The target is the oocyte ribonuclease of Aquarana catesbeiana: QNWATFQQKHIINTPIINCNTIMDNNIYIVGGQCKRVNTFIISSATTVKAICTGVINMNVLSTTRFQLNTCTRTSITPRPCPYSSRTETNYICVKCENQYPVHFAGIGRCP

The starting antibody Fv, with its heavy (HC) and light (LC) chains each numbered sequentially, is: VH: QVQLVQSGAEVKKPGASVKVSCKAFGYDPDRYDIHWVRQAPGQGLEWVGWIQFFNGVTNYAQKFQGRVTMTRDTSISTAYMELSRLRSDDTAVYYCARDDLYLEALDIWGQGTMVTVSS VL: DIQMTQSPSSVSASVGDRVTIACRASESIYTNLNWYQQRPGKAPQLLIYAASSLQSGVPSRFSGSGSGTDFTLTINSLQPEDFATYYCQQFFSDPATFGGGTKLEIK

Here is the predicted structure of the unmutated complex.
Amino acid sequence: QNWATFQQKHIINTPIINCNTIMDNNIYIVGGQCKRVNTFIISSATTVKAICTGVINMNVLSTTRFQLNTCTRTSITPRPCPYSSRTETNYICVKCENQYPVHFAGIGRCP
Amino acid sequence: QVQLVQSGAEVKKPGASVKVSCKAFGYDPDRYDIHWVRQAPGQGLEWVGWIQFFNGVTNYAQKFQGRVTMTRDTSISTAYMELSRLRSDDTAVYYCARDDLYLEALDIWGQGTMVTVSS
Amino acid sequence: DIQMTQSPSSVSASVGDRVTIACRASESIYTNLNWYQQRPGKAPQLLIYAASSLQSGVPSRFSGSGSGTDFTLTINSLQPEDFATYYCQQFFSDPATFGGGTKLEIK
């Protein structure tokens, strides 16, 4: 889990996602299975990184809201797996390590 | 306060159906799934299935296919589990539990509903 | 279906003891393993998720470890309130099966 992988998995700069298509990618395969849930943050990497400014090692809830698209697996099938899509504008919780987001931890609250 | 509140205990005869409700408080239920888990007296936990609250999609354990139906009513933040053609070995406490998608764990549980099947 | 085997089925221990409970999956579940505590007459409560992550509000004497097929729950310095049954659960695939439980009795 690192900042480069976080960016690849979670940050996009364009709205409107076809979940079935975008999730049909090896970066969203965990242990040979389609990843259960992935939230895409429609923002710049710079804006998302700013959440972790001054934070060494903890979960941080953003102070601003982000445009989000969450893809949730609806069954386990041979690829492509079917996903449902939900869009929203909300705060995000990210795990910060050495001032970088490395893990997406939740929407609206930190665990 | 985040919680799940279930309907009260039920006593049923073999061959009947039961419908247990699970009402969500203090959180947005569209963001989570609801699992149903049962526990026969003195026994372990047995997974029955889940429903995605947002879209109503379900998945059931093979053992319950054809006998269980899970639904939800988004207007009152309530999930339901209906089990038909009851038999005595369906006697159990039935729990609903919230699936936090990012933890991938059942982080909030209802208080349980005792369903007793006896003649 | 992925079978989850817990051992021991019961254990007696004294306050202050260290207790270890094992859970084995029939195939790799990576780290998608949760632990629950169930006190008599109560609903289960989440203790550990993702094999080793402590749920909010859970005392630090609880810890989890393992990956793949072999997992452990450890309670350091056992307290009277830890009298309960403990269940592991795989959350890797449906059905999200539970282990058979380990009943912890305080001597």

All structures and effects on binding described here are computed predictions, not measurements.

The first mutant, HC Ala105Ile/LC Ser93Asn, leaves predicted binding essentially unchanged. Neither side chain at HC position 105 makes a persistent target contact. LC Ser93 only grazes target Gln33, whereas the asparagine rests against target Ile76. Contacts form elsewhere with target Thr74 and Ser84, but the salt bridge from HC Asp28 to target Arg86 is lost, so gains and losses may cancel. The starting Fv remains the working design.

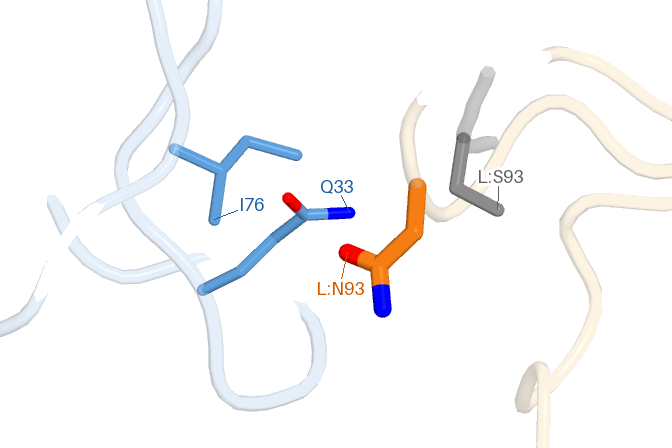
LC Ser93Asn beside target Gln33 and Ile76, with the old side chain gray, the new one orange and target residues blue. Dashes in these pictures mark polar contacts in a single prediction; the description keeps to bonds found in a majority of the models.

LC Phe91Trp/Phe92Met is computed to be strongly unfavorable. In the working design, LC Phe91 lies at the edge of target Arg36 and LC Phe92 packs against target Gln33. The mutant cannot be placed reliably on the target, so its contacts are unknown. Crowding by the larger indole and loss of the neighboring aromatic ring are both possible causes.

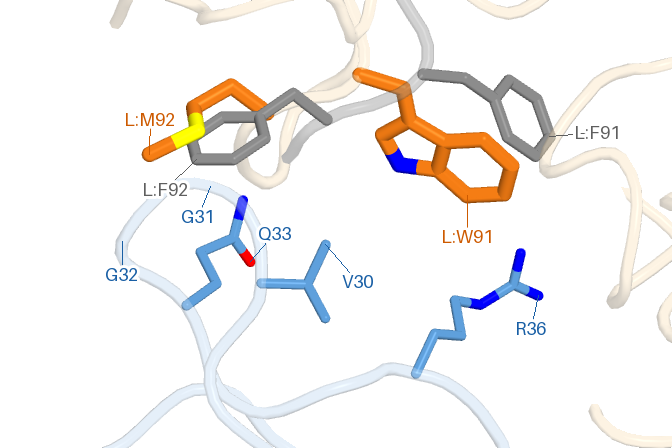
LC Phe91Trp/Phe92Met with target Val30 to Gln33 and Arg36.

With HC Leu101Pro/LC Phe92Tyr, predicted binding is improved, and this mutant becomes the working design. The proline keeps the leucine's contact with target Val37 and also meets target Arg36. The tyrosine preserves packing against target Gln33, bonds to that residue through its own main chain, and adds a hydrogen bond to the backbone of target Gly31. A hydroxyl suits this glycine-rich loop, where the backbone offers polar partners, although the pair alone does not show which mutation matters.

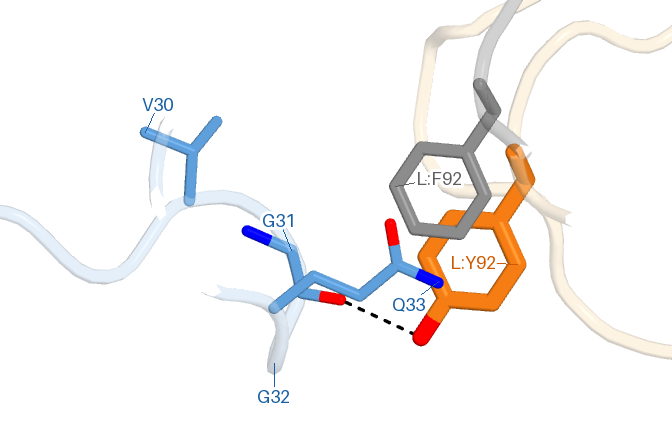
LC Phe92Tyr beside the target loop from Val30 to Gln33.

HC Arg31Val/Asp33Glu is far inferior by the score and is discarded. HC Arg31 forms a salt bridge with target Glu88 and lies against target Arg86 and Ile107, while HC Asp33 pairs with target Arg36. No dependable complex emerges for the mutant. Valine cannot make the arginine's polar contact, and glutamate may carry its charge too far out, but the two effects cannot be separated.

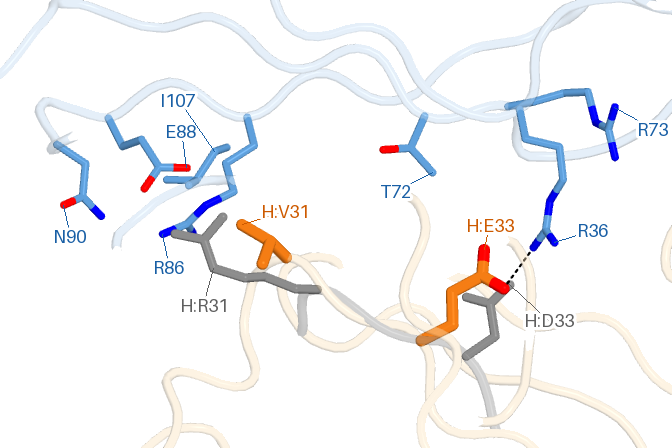
HC Arg31Val/Asp33Glu with target residues including Arg36, Arg86, Glu88 and Ile107.

Predicted binding is sharply reduced in HC Val57His/Asp99Glu. HC Val57 only brushes target Thr74, whereas HC Asp99 forms a salt bridge with target Arg36. The mutant's binding geometry is uncertain. This pair and the preceding one both lengthen an aspartate that engages target Arg36, suggesting that reach matters as well as charge, though the accompanying mutations could be responsible.

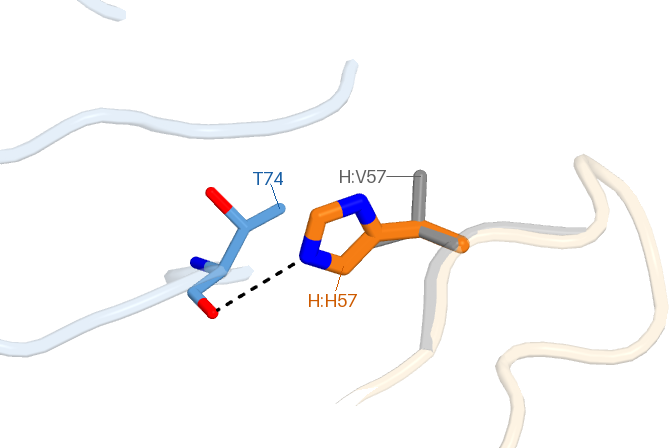
HC Val57His near target Thr74, with the old binder superimposed on the new pose.

HC Arg31His/Ala105Thr is computed to be highly favorable, and both mutations enter the working design. Histidine replaces the salt bridge to target Glu88 with a hydrogen bond and close packing. Being mostly neutral, it plausibly relieves repulsion between HC Arg31 and target Arg86. HC Phe54, Asn55 and Val57 also gain contacts with target Arg86, Ser84 and Thr74, respectively. HC position 105 still has no lasting target contact, but an indirect contribution from threonine cannot be excluded.

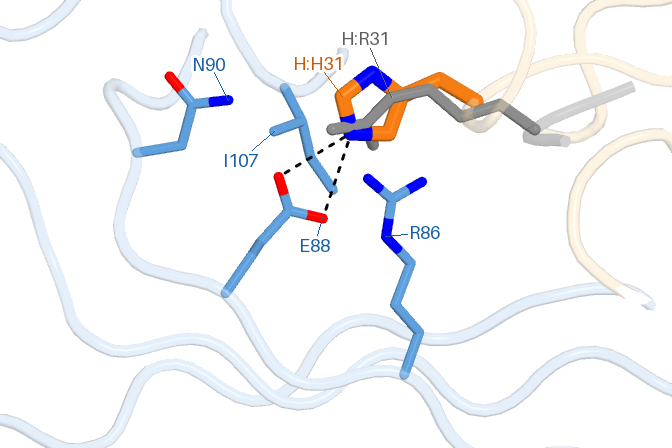
HC Arg31His among target Arg86, Glu88, Asn90 and Ile107.

The single mutation HC Tyr102Ile reduces predicted binding. Isoleucine retains packing against target Val37 and Phe104 and reaches target Ala105, but it cannot reproduce the tyrosine's hydrogen bond to target Thr39. This patch appears to prefer a ring with a polar tip over a purely hydrophobic side chain. A new salt bridge from HC Asp30 to target Arg86 does not make up the difference, and tyrosine stays.

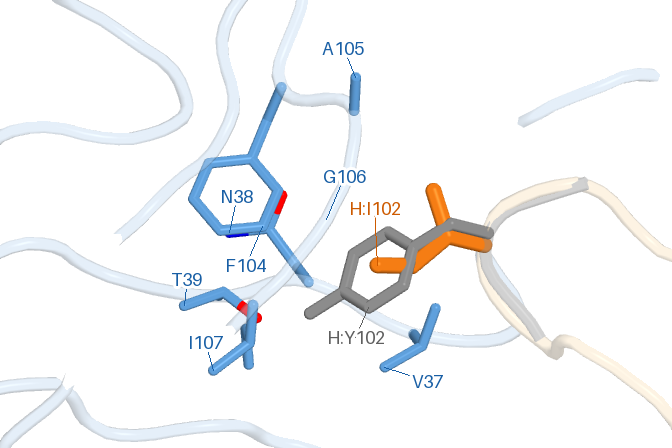
HC Tyr102Ile with target Val37 to Thr39 and Phe104 to Ile107.

The reversion HC Pro101Leu is inferior by the score. Proline sits against target Arg36 and Val37, while leucine only skims these residues and target Thr72. This isolates a benefit of the proline, which is retained. Its compact ring may fit better, or its restricted backbone may help shape the binding loop.

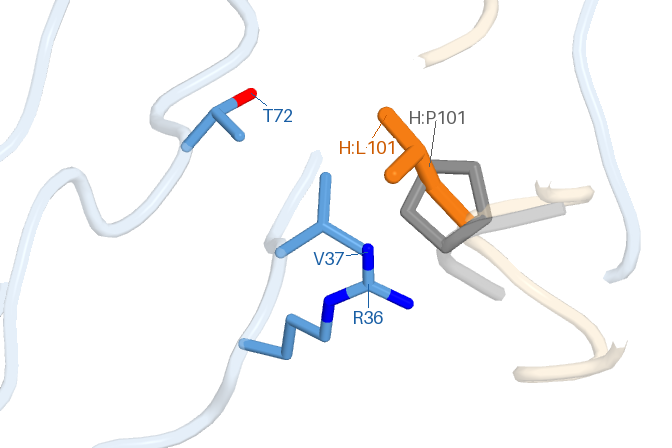
HC Pro101Leu near target Arg36, Val37 and Thr72.

Another reversion, LC Tyr92Phe, is computed to be unfavorable. Phenylalanine still covers target Gly31 and Gln33, but the hydrogen bonds from this position to both residues disappear. Because the side chains differ only by a hydroxyl, that group probably helps anchor the ring against the target loop. HC Pro101 and LC Tyr92 thus each contribute to the working design.

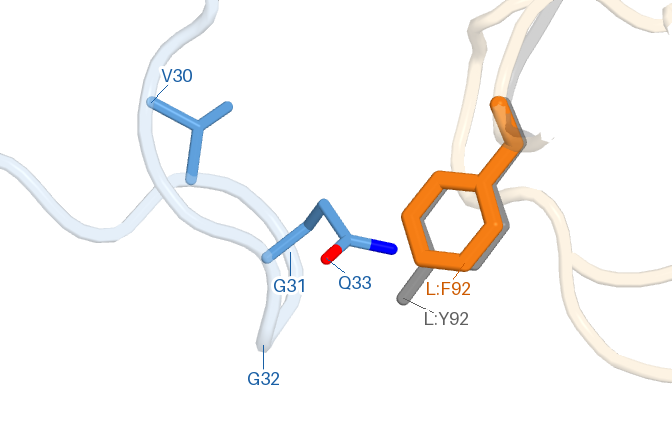
LC Tyr92Phe with target Val30, Gly31, Gly32 and Gln33.

For HC Phe54Ser/LC Phe91Asp, predicted binding is reduced, and neither mutation is kept. Serine gives up most of the contact between the HC Phe54 ring and target Arg86. The aspartate loses the marginal contact of LC Phe91 with target Arg36 and forms no salt bridge in its place. Loss of aromatic surface at either site could explain the result.

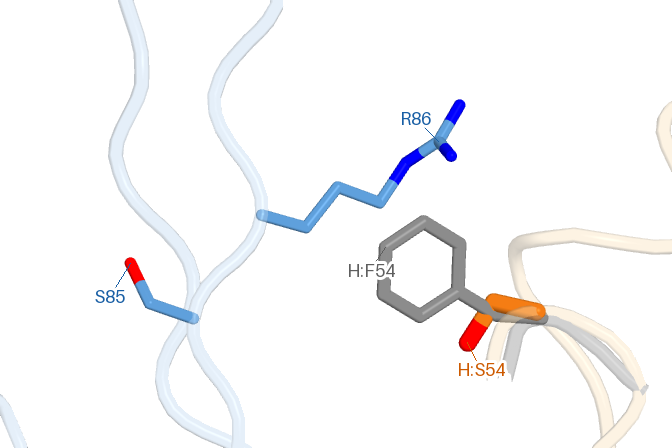
HC Phe54Ser beside target Ser85 and Arg86.

LC Pro95Ile is superior by the score and is carried forward. Neither residue contacts the target consistently, so the effect is presumably indirect. Removing proline may let the loop reposition the adjacent LC Asp94, which now forms a salt bridge with target Arg73. HC Trp50 and Leu103 also gain packing against target Arg36 and Pro111, respectively, while HC Pro101 loosens its contact with target Val37.

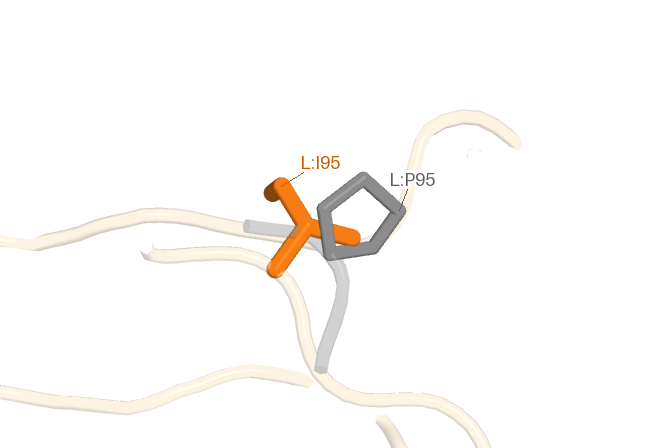
LC Pro95Ile, with no target residue near enough to be drawn.

HC Trp50Tyr/Glu104Asp is computed to be roughly neutral, leaving the working design as it is. Both original side chains pack against target Arg36. Aspartate converts its contact into a salt bridge, but the smaller tyrosine ring scarcely reaches the arginine, and HC Leu103 parts from target Pro111. Better charge pairing may be offset by poorer packing.

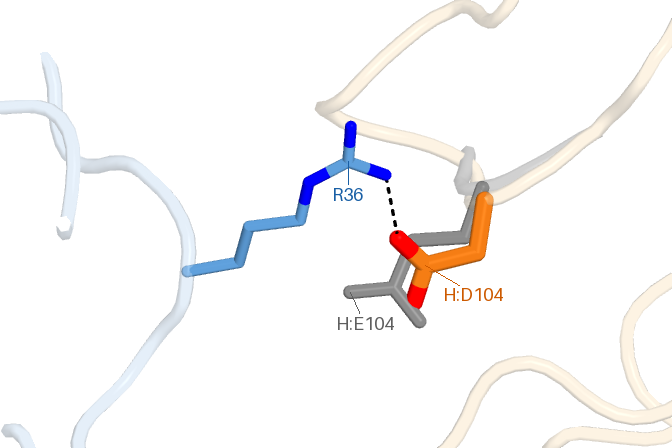
HC Glu104Asp next to target Arg36.

Predicted binding of HC Pro101Glu/LC Asp94Val is greatly reduced. Where proline lightly touches target Arg36 and Val37, glutamate packs against Val37, hydrogen-bonds to target Thr72 and pairs with target Arg86. Valine keeps the aspartate's contact with target Ile76 but loses the salt bridge to target Arg73. That loss, the removal of proline's backbone restraint or the cost of burying a carboxylate may outweigh the added contacts.

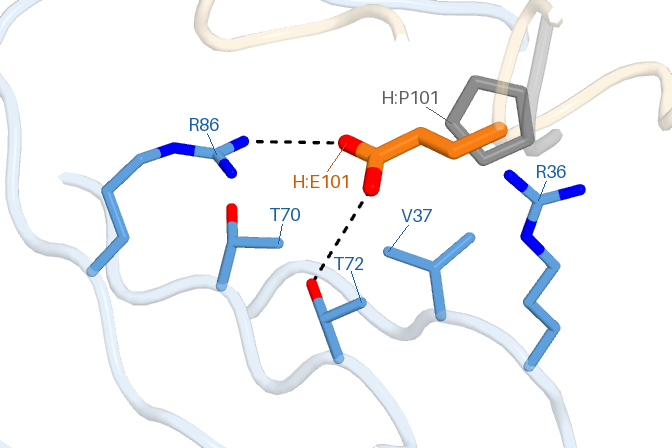
HC Pro101Glu with target Arg36, Val37, Thr70, Thr72 and Arg86.

On its own, LC Asp94Ser is inferior to the working design by the score. Serine forfeits the salt bridge to target Arg73 and most of the packing against target Ile76. New contacts elsewhere, including a salt bridge from HC Glu104 to target Arg36, do not compensate, which supports a specific role for the carboxylate at LC position 94.

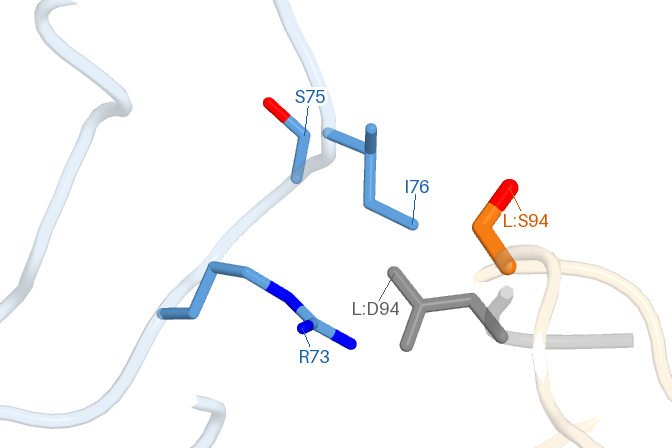
LC Asp94Ser near target Arg73, Ser75 and Ile76.

HC Gln52Arg/LC Tyr30Ser is computed to be unfavorable. Arginine keeps the glutamine's hydrogen bond to the backbone of target Arg73 and adds bonds to the target Thr72 backbone and Ser84, but it brings positive charge close to target Arg36. Serine, meanwhile, abandons the packing of LC Tyr30 against target Gly31. Repulsion, lost packing or both may be responsible.

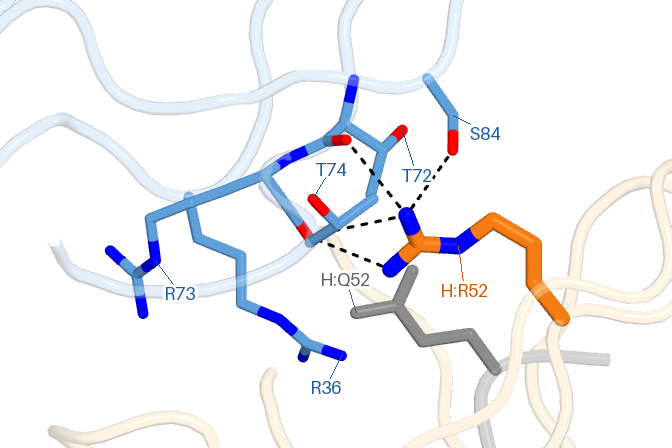
HC Gln52Arg with target Arg36, Thr72 to Thr74 and Ser84.

In HC Gln52Ser/LC Asp94Tyr, predicted binding is severely reduced. Serine no longer reaches the backbone of target Arg73. Tyrosine lies along target Arg73 to Ile76 and hydrogen-bonds to the backbone there, but sacrifices the aspartate's salt bridge. HC Trp50, Asn55 and Val57 also lose their target contacts. The broad tyrosine contact apparently cannot replace the charge pair and these HC interactions together.

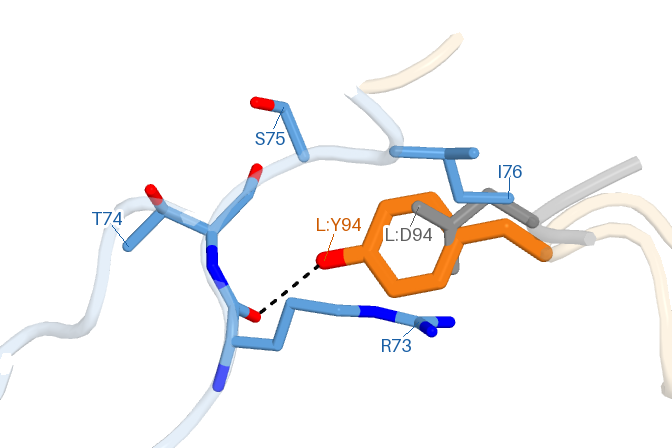
LC Asp94Tyr alongside target Arg73, Thr74, Ser75 and Ile76.

The best design overall carries HC Arg31His/Leu101Pro/Ala105Thr and LC Phe92Tyr/Pro95Ile. Its predicted binding is much improved over the starting Fv, and its interface is modelled with confidence. Its sequence is: VH: QVQLVQSGAEVKKPGASVKVSCKAFGYDPDHYDIHWVRQAPGQGLEWVGWIQFFNGVTNYAQKFQGRVTMTRDTSISTAYMELSRLRSDDTAVYYCARDDPYLETLDIWGQGTMVTVSS VL: DIQMTQSPSSVSASVGDRVTIACRASESIYTNLNWYQQRPGKAPQLLIYAASSLQSGVPSRFSGSGSGTDFTLTINSLQPEDFATYYCQQFYSDIATFGGGTKLEIK

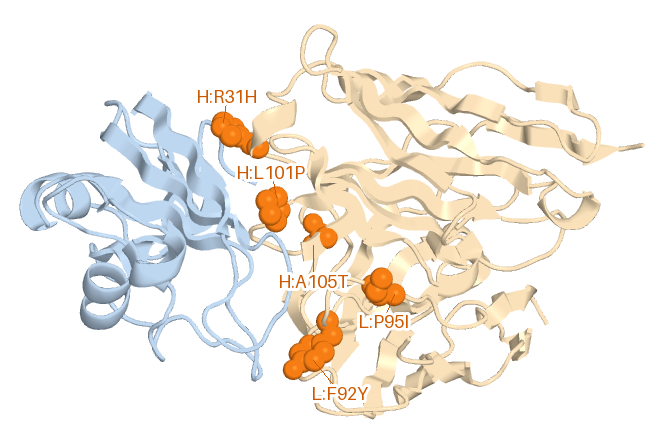
The final complex, with the target pale blue, the binder pale orange and side chains that differ from the start as orange spheres.

The predictions favor a binder that meets this target's arginines with short acidic side chains and aromatic rings. HC Asp33 and Asp99 pair with target Arg36, which HC Trp50 and Glu104 flank. LC Asp94 pairs with target Arg73, and HC Phe54 rests against target Arg86. Tyrosine is preferred where packing and hydrogen bonding coincide, at HC position 102 over target Val37, Thr39 and Phe104, and at LC position 92 against target Gly31 and Gln33. Largely neutral polar residues appear to suit HC positions 31 and 52, with histidine facing target Glu88 and glutamine reaching the target Arg73 backbone. HC Pro101 and LC Ile95 are also favored, perhaps for the loop shapes they support.

The predictions argue against removing those tyrosine hydroxyls or the charge of LC Asp94. Less certainly, since the evidence comes from paired mutations, they also disfavor lengthening the aspartates around target Arg36, placing positive charge near target Arg36 or Arg86, and trimming contacting aromatic rings to serine. Additional contacts at one position do not by themselves improve predicted binding when established interactions are lost elsewhere.